# Nanobody mutations against a CHAP domain-containing protein

Target, a CHAP domain-containing protein from Alphaproteobacteria: MPFARRASGIQIYGDANTWWRQADGRYPRSNSPAPGSVLAMRGYNDPGRGHVAVVTEVVSSRVIRVDHANWLNSGEISVNVPIMDVSPANDWSEVRVWHIPGGHWGGRIYRPHGFIHPFTLHAALS

Starting nanobody (numbered sequentially, not by an antibody scheme): QVQLQESGGGSVQPGGSLTLSCAASGYTSSIYAMGWFRQAPGKENEGVAAIVIGGNFATYADSVKGRFTISRDNAKDTVYLRMNSLKPEDTAIYYCASTSERYATDKSFKYWGQGTQVTVSS

Structure prediction before any mutation:
């Protein structure tokens, strides 16, 4: 979580699984990627886990690259990692994450909540 | 350095329509989002709508949803605010604004135009 905060500028704290609901009413949320947005994902078959990744590039209609931390549970930072939308409707509701150590697409399908954007309309400017 | 120039303001009766334009120039590749803010007499500045430049996402204040549409020219340096079903409460100076770079630690809207007046009255 500290990595995603520093890399995105989104001021949300706490576990990754809480970011999507905390963004409601604070940061715009969408179901489409944009560079600089944060992908908020549910854990694989585990509602108590989650993951956040910062979109660095929209490569195609079905592939983005992200920077994220601790995907492999070793405290690592991984950069420009491909994520592929495999949903039938191309709505980013089902994704596979590139497995860097094995050099292939990961076999698990994750179910993102969506994308959180790092700006707000609610703050008055000084 | 980003410069923003608004146009399209004016006077209209309640129920009428206006379209505002904002042309960006300078270092426009640094812009993450462009948006519209407004300030009515005696009120604080409030956000109206914003659009993410590198994507297809737009967001709106609750008070304008369904009536206003923000859009962007395919050339990417101009955004529009199409305002329909205008009400006297929409009377304000409308400002175009843009955010800083994608990875900046402060994503607030830092670049501002000079504003264009919209007046909705009988």
């Amino acid at each position: 979580m500290p990595f995603a905060r520093r890399a995105s500028g989104i001021q949300i704290y706490g576990d990754a699984n809480t970011w999507w609901r905390q963004a409601d009413g604070r940061y715009p949320r969408s179901n489409s990627p944009a560079p600089g947005s944060v992908l908020a994902m549910r854990g694989y078959n585990d509602p108590g886990r989650g993951h956040v990744a910062v979109v660095t590039e929209v490569v195609s209609s079905r592939v983005i690259r992200v920077d994220h931390a601790n995907w492999l549970n070793s405290g690592e930072i991984s950069v420009n990692v491909p994520i592929m939308d495999v949903s039938p409707a191309n709505d980013w509701s089902e994704v596979r994450v590139w497995h860097i150590p094995g050099g292939h697409w990961g076999g698990r399908i994750y179910r993102p909540h969506g994308f959180i954007h790092p700006f707000t309309l609610h703050a008055a400017l000084s | 350095q980003v410069q923003l120039q608004e146009s399209g303001g004016g006077s209209v009766q309640p129920g009428g329509s206006l379209t505002l334009s904002c042309a960006a120039s300078g270092y426009t590749s640094s812009i993450y989002a462009m948006g519209w803010f407004r300030q009515a007499p005696g009120k604080e500045n409030e956000g109206v709508a914003a659009i993410v430049i590198g994507g297809n996402f737009a967001t709106y204040a609750d008070s304008v949803k369904g009536r206003f549409t923000i859009s962007r020219d395919n050339a990417k340096d101009t955004v529009y605010l199409r305002m329909n079903s205008l009400k006297p409460e929409d009377t304000a100076i409308y400002y175009c604004a843009s955010t800083s770079e994608r990875y900046a630690t402060d994503k607030s809207f830092k670049y501002w135009g000079q504003g264009t007046q919209v007046t909705v009255s009988s």

All structures and binding outcomes here were predicted by computation, not measured.

## Design 1: Val50, Asp55 and Leu57

The binder's CDR2 loop received valine in place of Ala50, aspartate in place of Gly55 and leucine in place of Phe57. Ala50 had touched target Phe119, Gly55 had grazed Pro33 and Ala34, and Phe57 had lain against Pro28, Ser30, His117 and Phe119.

These mutations greatly weakened predicted binding. No reliable pose emerged, and no single mutation could be blamed.

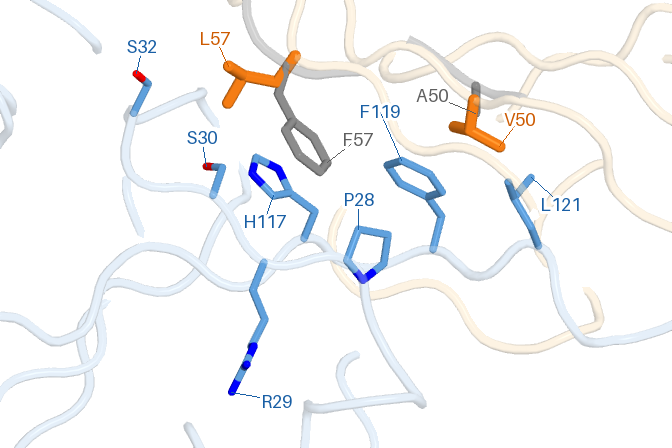
Leu57 and Val50 overlaid on the earlier pose near target Pro28, His117 and Phe119, with old side chains gray, new ones orange and target residues blue. The close-ups each come from a single predicted structure, whose polar contacts are dashed; the text counts only contacts that most of the models share.

## Design 2: Leu32

CDR1 received leucine in place of Tyr32, which had rested on target Phe119.

As a result, much predicted affinity was lost, and the complex could not be modelled confidently. Leucine is hydrophobic but lacks tyrosine's flat ring and hydroxyl, either of which may have mattered.

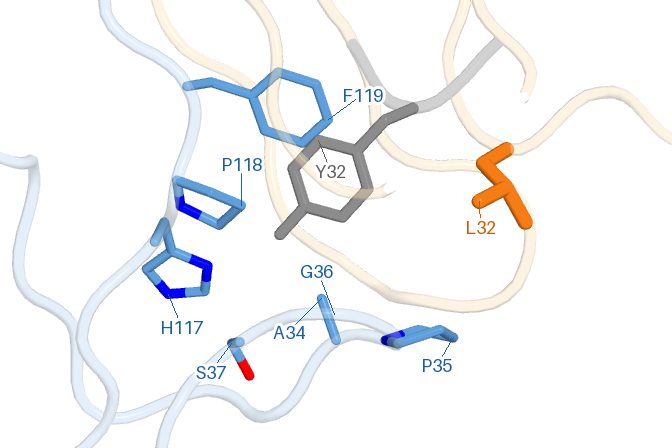
Leucine in place of Tyr32, near target Pro35, His117 and Phe119.

## Design 3: Phe32, Asp55 and Val104

This design had phenylalanine in place of Tyr32, aspartate in place of Gly55 and, in CDR3, valine in place of Ala104. Tyr32 had touched target Phe119, Gly55 had brushed Pro33 and Ala34, and Ala104 had no lasting contact.

Binding was expected to be far poorer, with no dependable pose. The ring at 32 survived, but the accompanying mutations obscured whether losing its hydroxyl mattered.

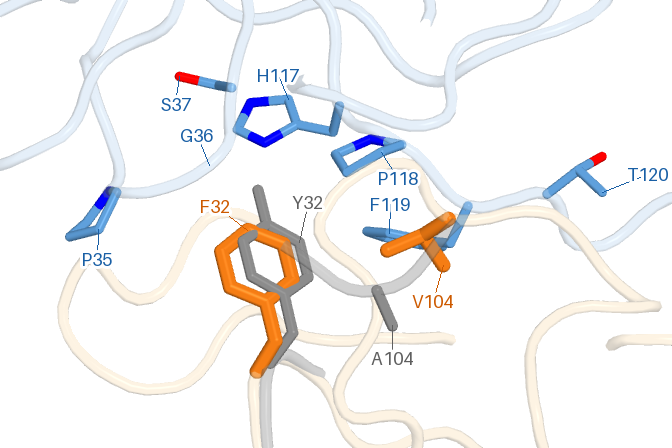
Phe32 and Val104 overlaid on the earlier pose near target His117, Pro118 and Phe119.

## Design 4: Ser103

CDR3 received serine in place of Tyr103, which had made no consistent target contact.

The predicted verdict was neutral, and the starting nanobody remained the best design so far. Ser103 grazed target Pro118, while binder Asp106 gained contact with target Ala124. The large ring was apparently dispensable here.

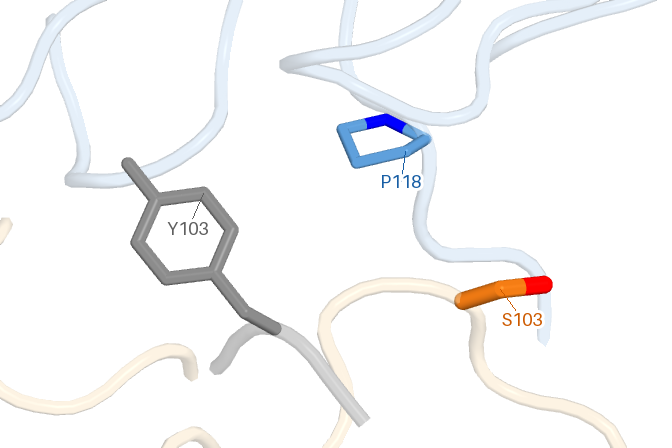
Serine in place of Tyr103 near target Pro118, with the old binder overlaid on the new pose.

## Design 5: Leu52

CDR2 received leucine in place of Val52, which had sat against target Ala34 and Phe119.

Modelled binding was severely impaired, and the pose became uncertain. Leucine is longer and branches farther from the backbone, suggesting that this spot required a particular shape as well as a nonpolar surface.

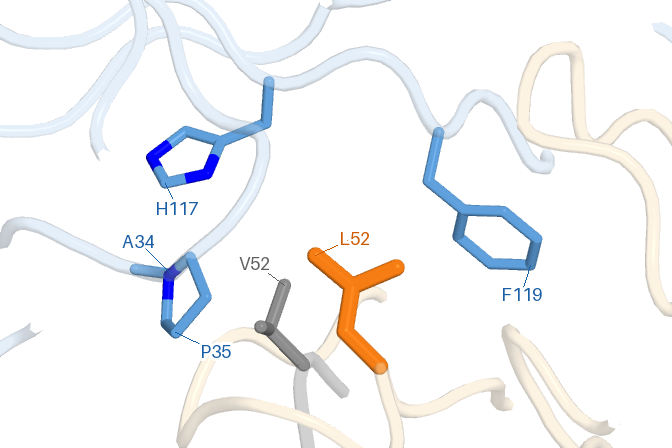
Leucine in place of Val52, near target Ala34 and Phe119.

## Design 6: Ser32

The binder received serine in place of Tyr32, a neighbor of target Phe119.

This mutation weakened predicted binding. Ser32 held no consistent contact, probably because it was too short to reach the surface the ring had covered.

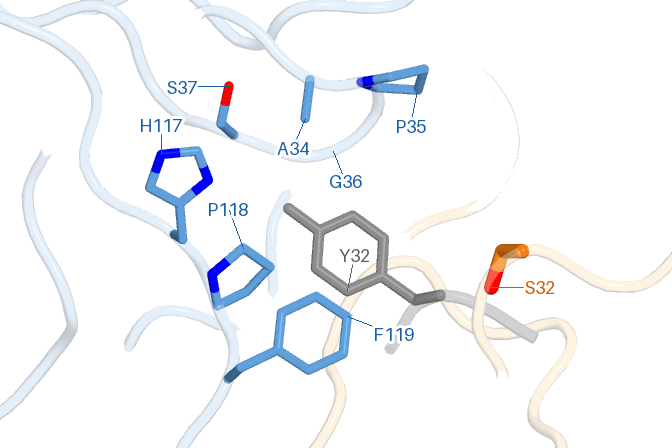
Serine in place of Tyr32, near target His117, Pro118 and Phe119.

## Design 7: Thr100, Tyr102 and Glu110

CDR3 received threonine in place of Ser100, tyrosine in place of Arg102 and glutamate in place of Lys110. Only Arg102 had consistently touched the target, at Pro35 and Gly36.

Predicted affinity was essentially neither gained nor lost, and the mutations were not kept. Tyr102 touched target Gly36, binder Tyr103 gained target Ala7, and positions 100 and 110 stayed unengaged. Removing two positive charges and adding a negative one was tolerated, suggesting little reliance on charge here.

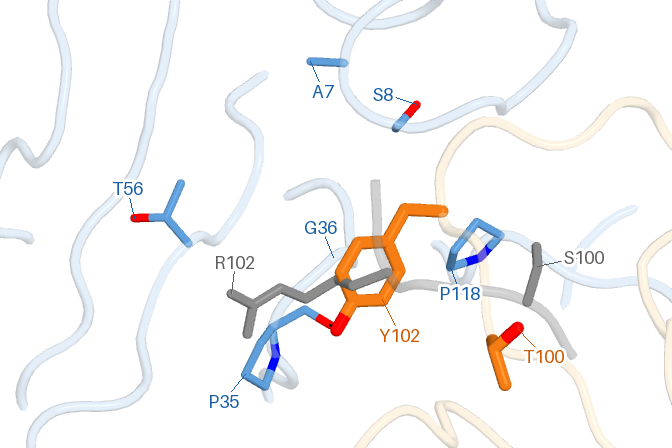
Tyr102 and Thr100 in place of arginine and serine, near target Ala7, Pro35 and Gly36.

## Design 8: Asn32

The binder received asparagine in place of Tyr32, whose ring had met target Phe119.

Binding was predicted to be poorer, and no trustworthy pose was found. Both small polar replacements had cost less than leucine, for reasons the contacts did not reveal, but none of the three matched tyrosine.

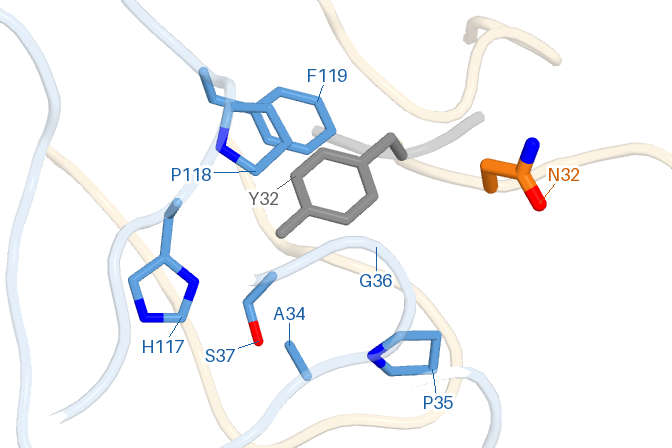
Asparagine in place of Tyr32, near target Pro35, His117 and Phe119.

## Design 9: Tyr59, Val107 and Tyr109

This design had tyrosine in place of Thr59 in CDR2, plus valine in place of Lys107 and tyrosine in place of Phe109 in CDR3. Thr59 had touched target Phe119 and Leu121, Phe109 had touched Phe119, and Lys107 had no stable partner.

The computed verdict was a large loss, without a credible pose. Enlarging two neighbors of target Phe119 may have crowded it, although neither mutation was tested alone.

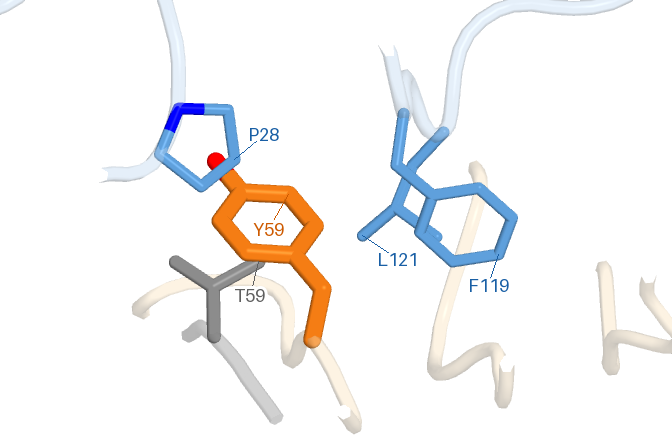
Tyrosine in place of Thr59, near target Pro28, Phe119 and Leu121.

## Design 10: Ser55, Val57 and Pro59

CDR2 received serine in place of Gly55, valine in place of Phe57 and proline in place of Thr59. Gly55 had skimmed target Pro33 and Ala34, Phe57 had covered Pro28, Ser30, His117 and Phe119, and Thr59 had met Phe119 and Leu121.

Predicted binding was badly impaired, leaving the placement unresolved. The lost ring, reduced flexibility at 55 or proline's backbone constraint could each have contributed.

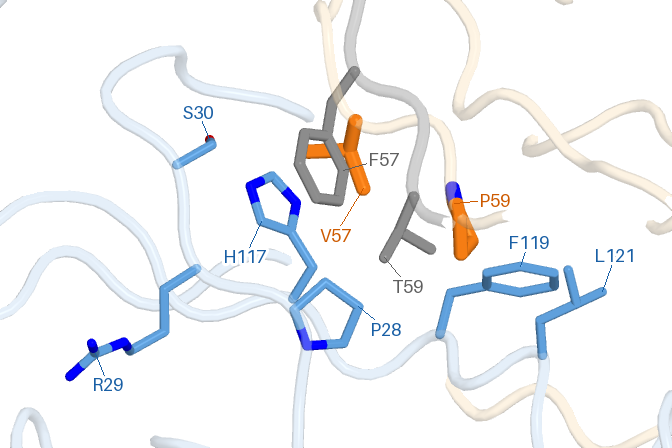
Val57 and Pro59 in place of phenylalanine and threonine, near target Pro28, His117, Phe119 and Leu121.

## Design 11: Ala54, Lys99 and Thr108

The binder received alanine in place of Gly54 in CDR2, plus lysine in place of Thr99 and threonine in place of Ser108 in CDR3. Gly54 had grazed target Pro35, Thr99 had grazed Phe119, and Ser108 had no persistent contact.

These mutations strengthened predicted binding, and all three were carried forward in the new best design so far. Ala54 settled on target Pro35, Lys99 lay against Phe119, and Thr108 brushed Ala123 and Ala124. Binder Arg102 gained a hydrogen bond to the backbone of target Thr56, and binder Tyr103 reached Ala7, while binder Ala33 lost Phe119. Firmer packing plausibly helped, but this design could not apportion the credit.

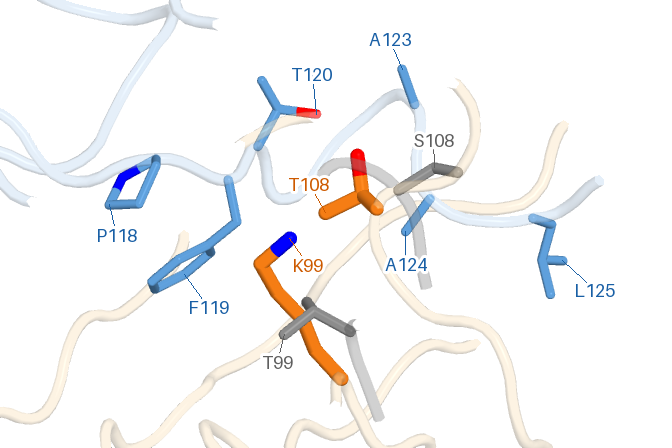
Thr108 and Lys99 in place of serine and threonine, near target Phe119, Ala123 and Ala124.

## Design 12: Tyr57

The binder received tyrosine in place of Phe57, which now rested on target Pro28, Ser30 and His117.

As a result, predicted affinity was lost. Tyr57 retained those contacts and added target Phe119, so the contacts did not explain the decline. The extra hydroxyl may have been awkward to accommodate.

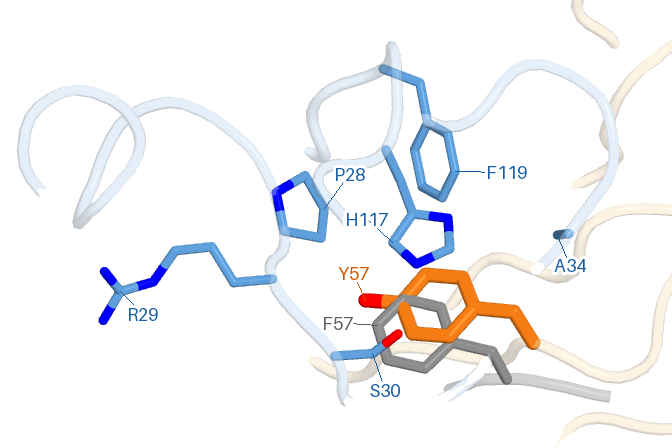
Tyrosine in place of Phe57, near target Pro28, Ser30, His117 and Phe119.

## Design 13: Thr99

The binder reverted to threonine in place of Lys99, which had lain against target Phe119.

Binding was expected to be poorer, so lysine stayed. Thr99 made no lasting contact. Binder Ala33 regained target Phe119, but framework Gly47 lost a backbone hydrogen bond with target Leu121. This reversion isolated a contribution from lysine, probably its long hydrocarbon stem reaching the ring.

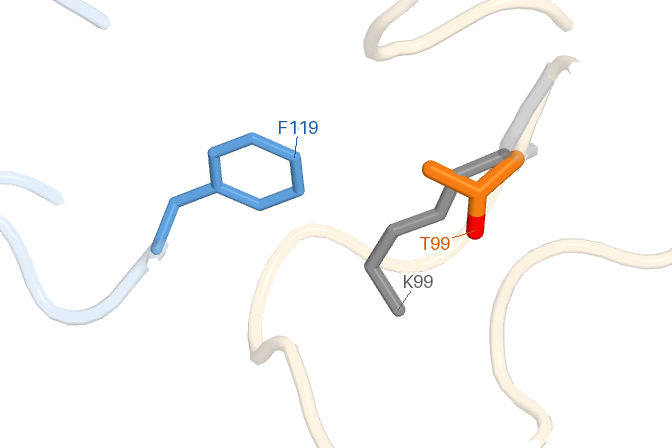
Threonine in place of Lys99 near target Phe119, with the old binder overlaid on the new pose.

## Design 14: Leu99, Met108 and Asp109

CDR3 received leucine in place of Lys99, methionine in place of Thr108 and aspartate in place of Phe109. Lys99 and Phe109 had both touched target Phe119, while Thr108 had skimmed Ala123 and Ala124.

The predicted verdict was a heavy loss, with no reliable pose. A carboxylate is a poor substitute for a ring against a hydrophobic surface, though the other mutations may have shared responsibility.

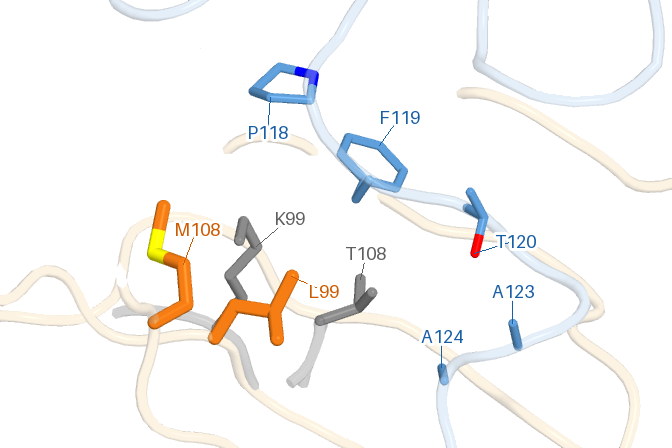
Met108 and Leu99 overlaid on the earlier pose near target Phe119, Ala123 and Ala124.

## Design 15: Lys59, Trp103 and Tyr104

The binder received lysine in place of Thr59, tryptophan in place of Tyr103 and tyrosine in place of Ala104. Thr59 had touched target Pro28, Phe119 and Leu121, and Tyr103 had touched Ala7 and Ser8. Ala104 had met Gly9 and Pro118 and formed a backbone-to-backbone hydrogen bond with Ser8.

Modelled binding was greatly impaired, and the pose was uncertain. Every mutation added bulk at an existing contact, making crowding a plausible cause.

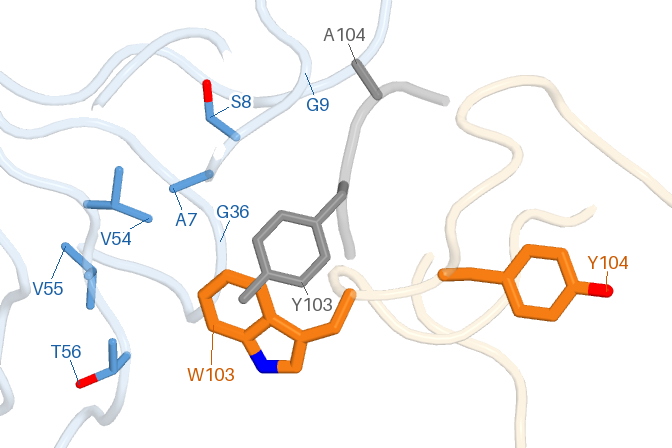
Trp103 and Tyr104 overlaid on the earlier pose near target Ala7, Ser8 and Gly9.

## Design 16: Thr52

The binder received threonine in place of Val52, which had pressed against target Phe119.

This mutation sharply weakened predicted binding and left no convincing pose. Threonine keeps valine's shape but trades a methyl for a hydroxyl. Together with the leucine result, this suggested a need for a side chain both compact and nonpolar.

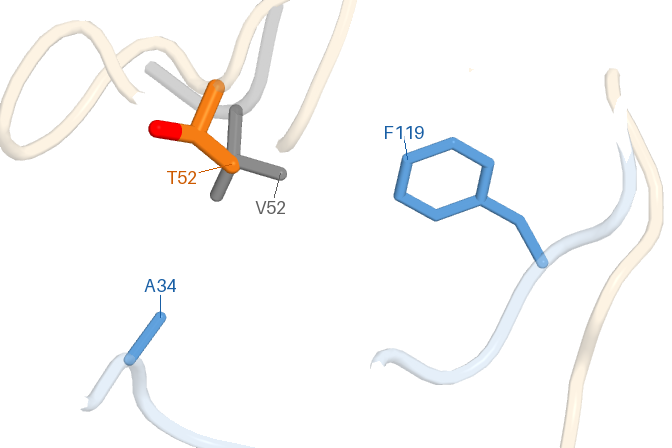
Threonine in place of Val52, overlaid on the earlier pose near target Ala34 and Phe119.

## Design 17: Leu57

The binder received leucine in place of Phe57, whose ring had covered target Pro28, Ser30 and His117.

Predicted affinity fell as a result. Leu57 only brushed Ser30 and His117. Binder Tyr32 gained a hydrogen bond to target His117 and binder Lys99 reached Pro118, apparently without compensating. With tyrosine also disfavored, the site seemed to prefer a broad ring lacking a polar tip.

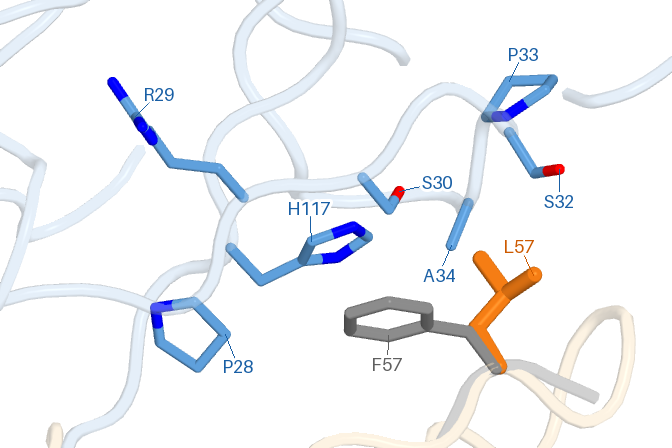
Leucine in place of Phe57, near target Pro28, Ser30 and His117.

## Design 18: Tyr54

CDR2 received tyrosine in place of Ala54, which had touched target Pro35.

Binding was predicted to be far better, and the mutation was kept. Tyr54 spread across target Ala34, Pro35 and Val58. Binder Tyr32 gained contact with Gly36 and exchanged a hydrogen bond to the Pro35 backbone for one to His117. Binder Ala33 regained Phe119, while binder Tyr103 lost Ala7. The ring probably helped by covering a nonpolar patch too wide for alanine, as aromatic faces pack well against proline.

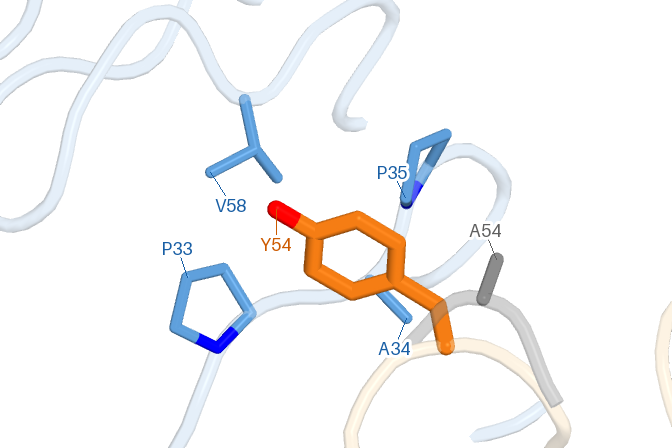
Tyrosine in place of Ala54, near target Ala34, Pro35 and Val58.

## The overall best design

Design 18 was the best, with a confidently modelled interface and far better predicted binding than the start. It carried tyrosine in place of Gly54, lysine in place of Thr99 and threonine in place of Ser108.

Final sequence: QVQLQESGGGSVQPGGSLTLSCAASGYTSSIYAMGWFRQAPGKENEGVAAIVIYGNFATYADSVKGRFTISRDNAKDTVYLRMNSLKPEDTAIYYCASKSERYATDKTFKYWGQGTQVTVSS

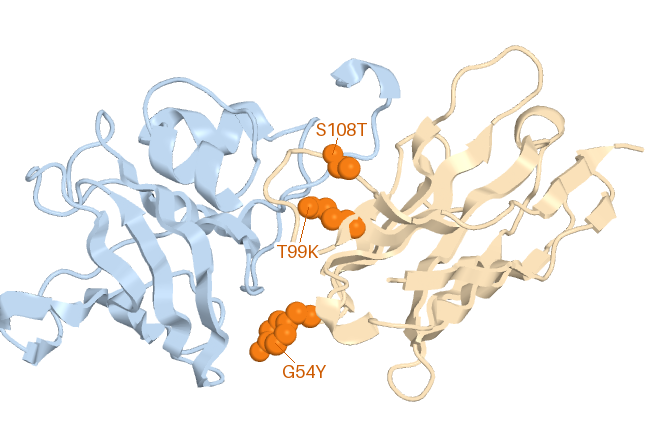
The final complex, with the target pale blue, the binder pale orange and side chains differing from the start as orange spheres.

## What this target wants from a binder

The predictions favored enclosing target Phe119, which binder Tyr32, Ala33, Ala50, Val52, Thr59, Lys99 and Phe109 all touched in the final model. Position 32 favored tyrosine, able both to pack and to hydrogen-bond to target His117. Position 52 favored compact, nonpolar valine, and position 99 favored lysine's reach over threonine.

Beside this core, the predictions favored two binder rings: Phe57 across target Pro28, Arg29, Ser30 and His117, and Tyr54 across Ala34, Pro35 and Val58. Hydrogen bonds from the backbones of binder Gly47 and Ala104, and from Lys107, engaged the backbones of target Leu121, Gly9 and Leu125, respectively.

The predictions argued against removing the ring at binder position 32, lengthening or adding polarity to Val52, and replacing Phe57 with leucine or tyrosine. Mutations at 50, 55, 59, 104, 107 and 109 fared badly only as parts of combinations, so their individual needs remained uncertain. Positions 100, 102, 103 and 110 tolerated some changes in the starting nanobody, and the value of Thr108 was never isolated. Overall, the predictions favored preserving the close fit around target Phe119 while extending aromatic packing over target Pro35.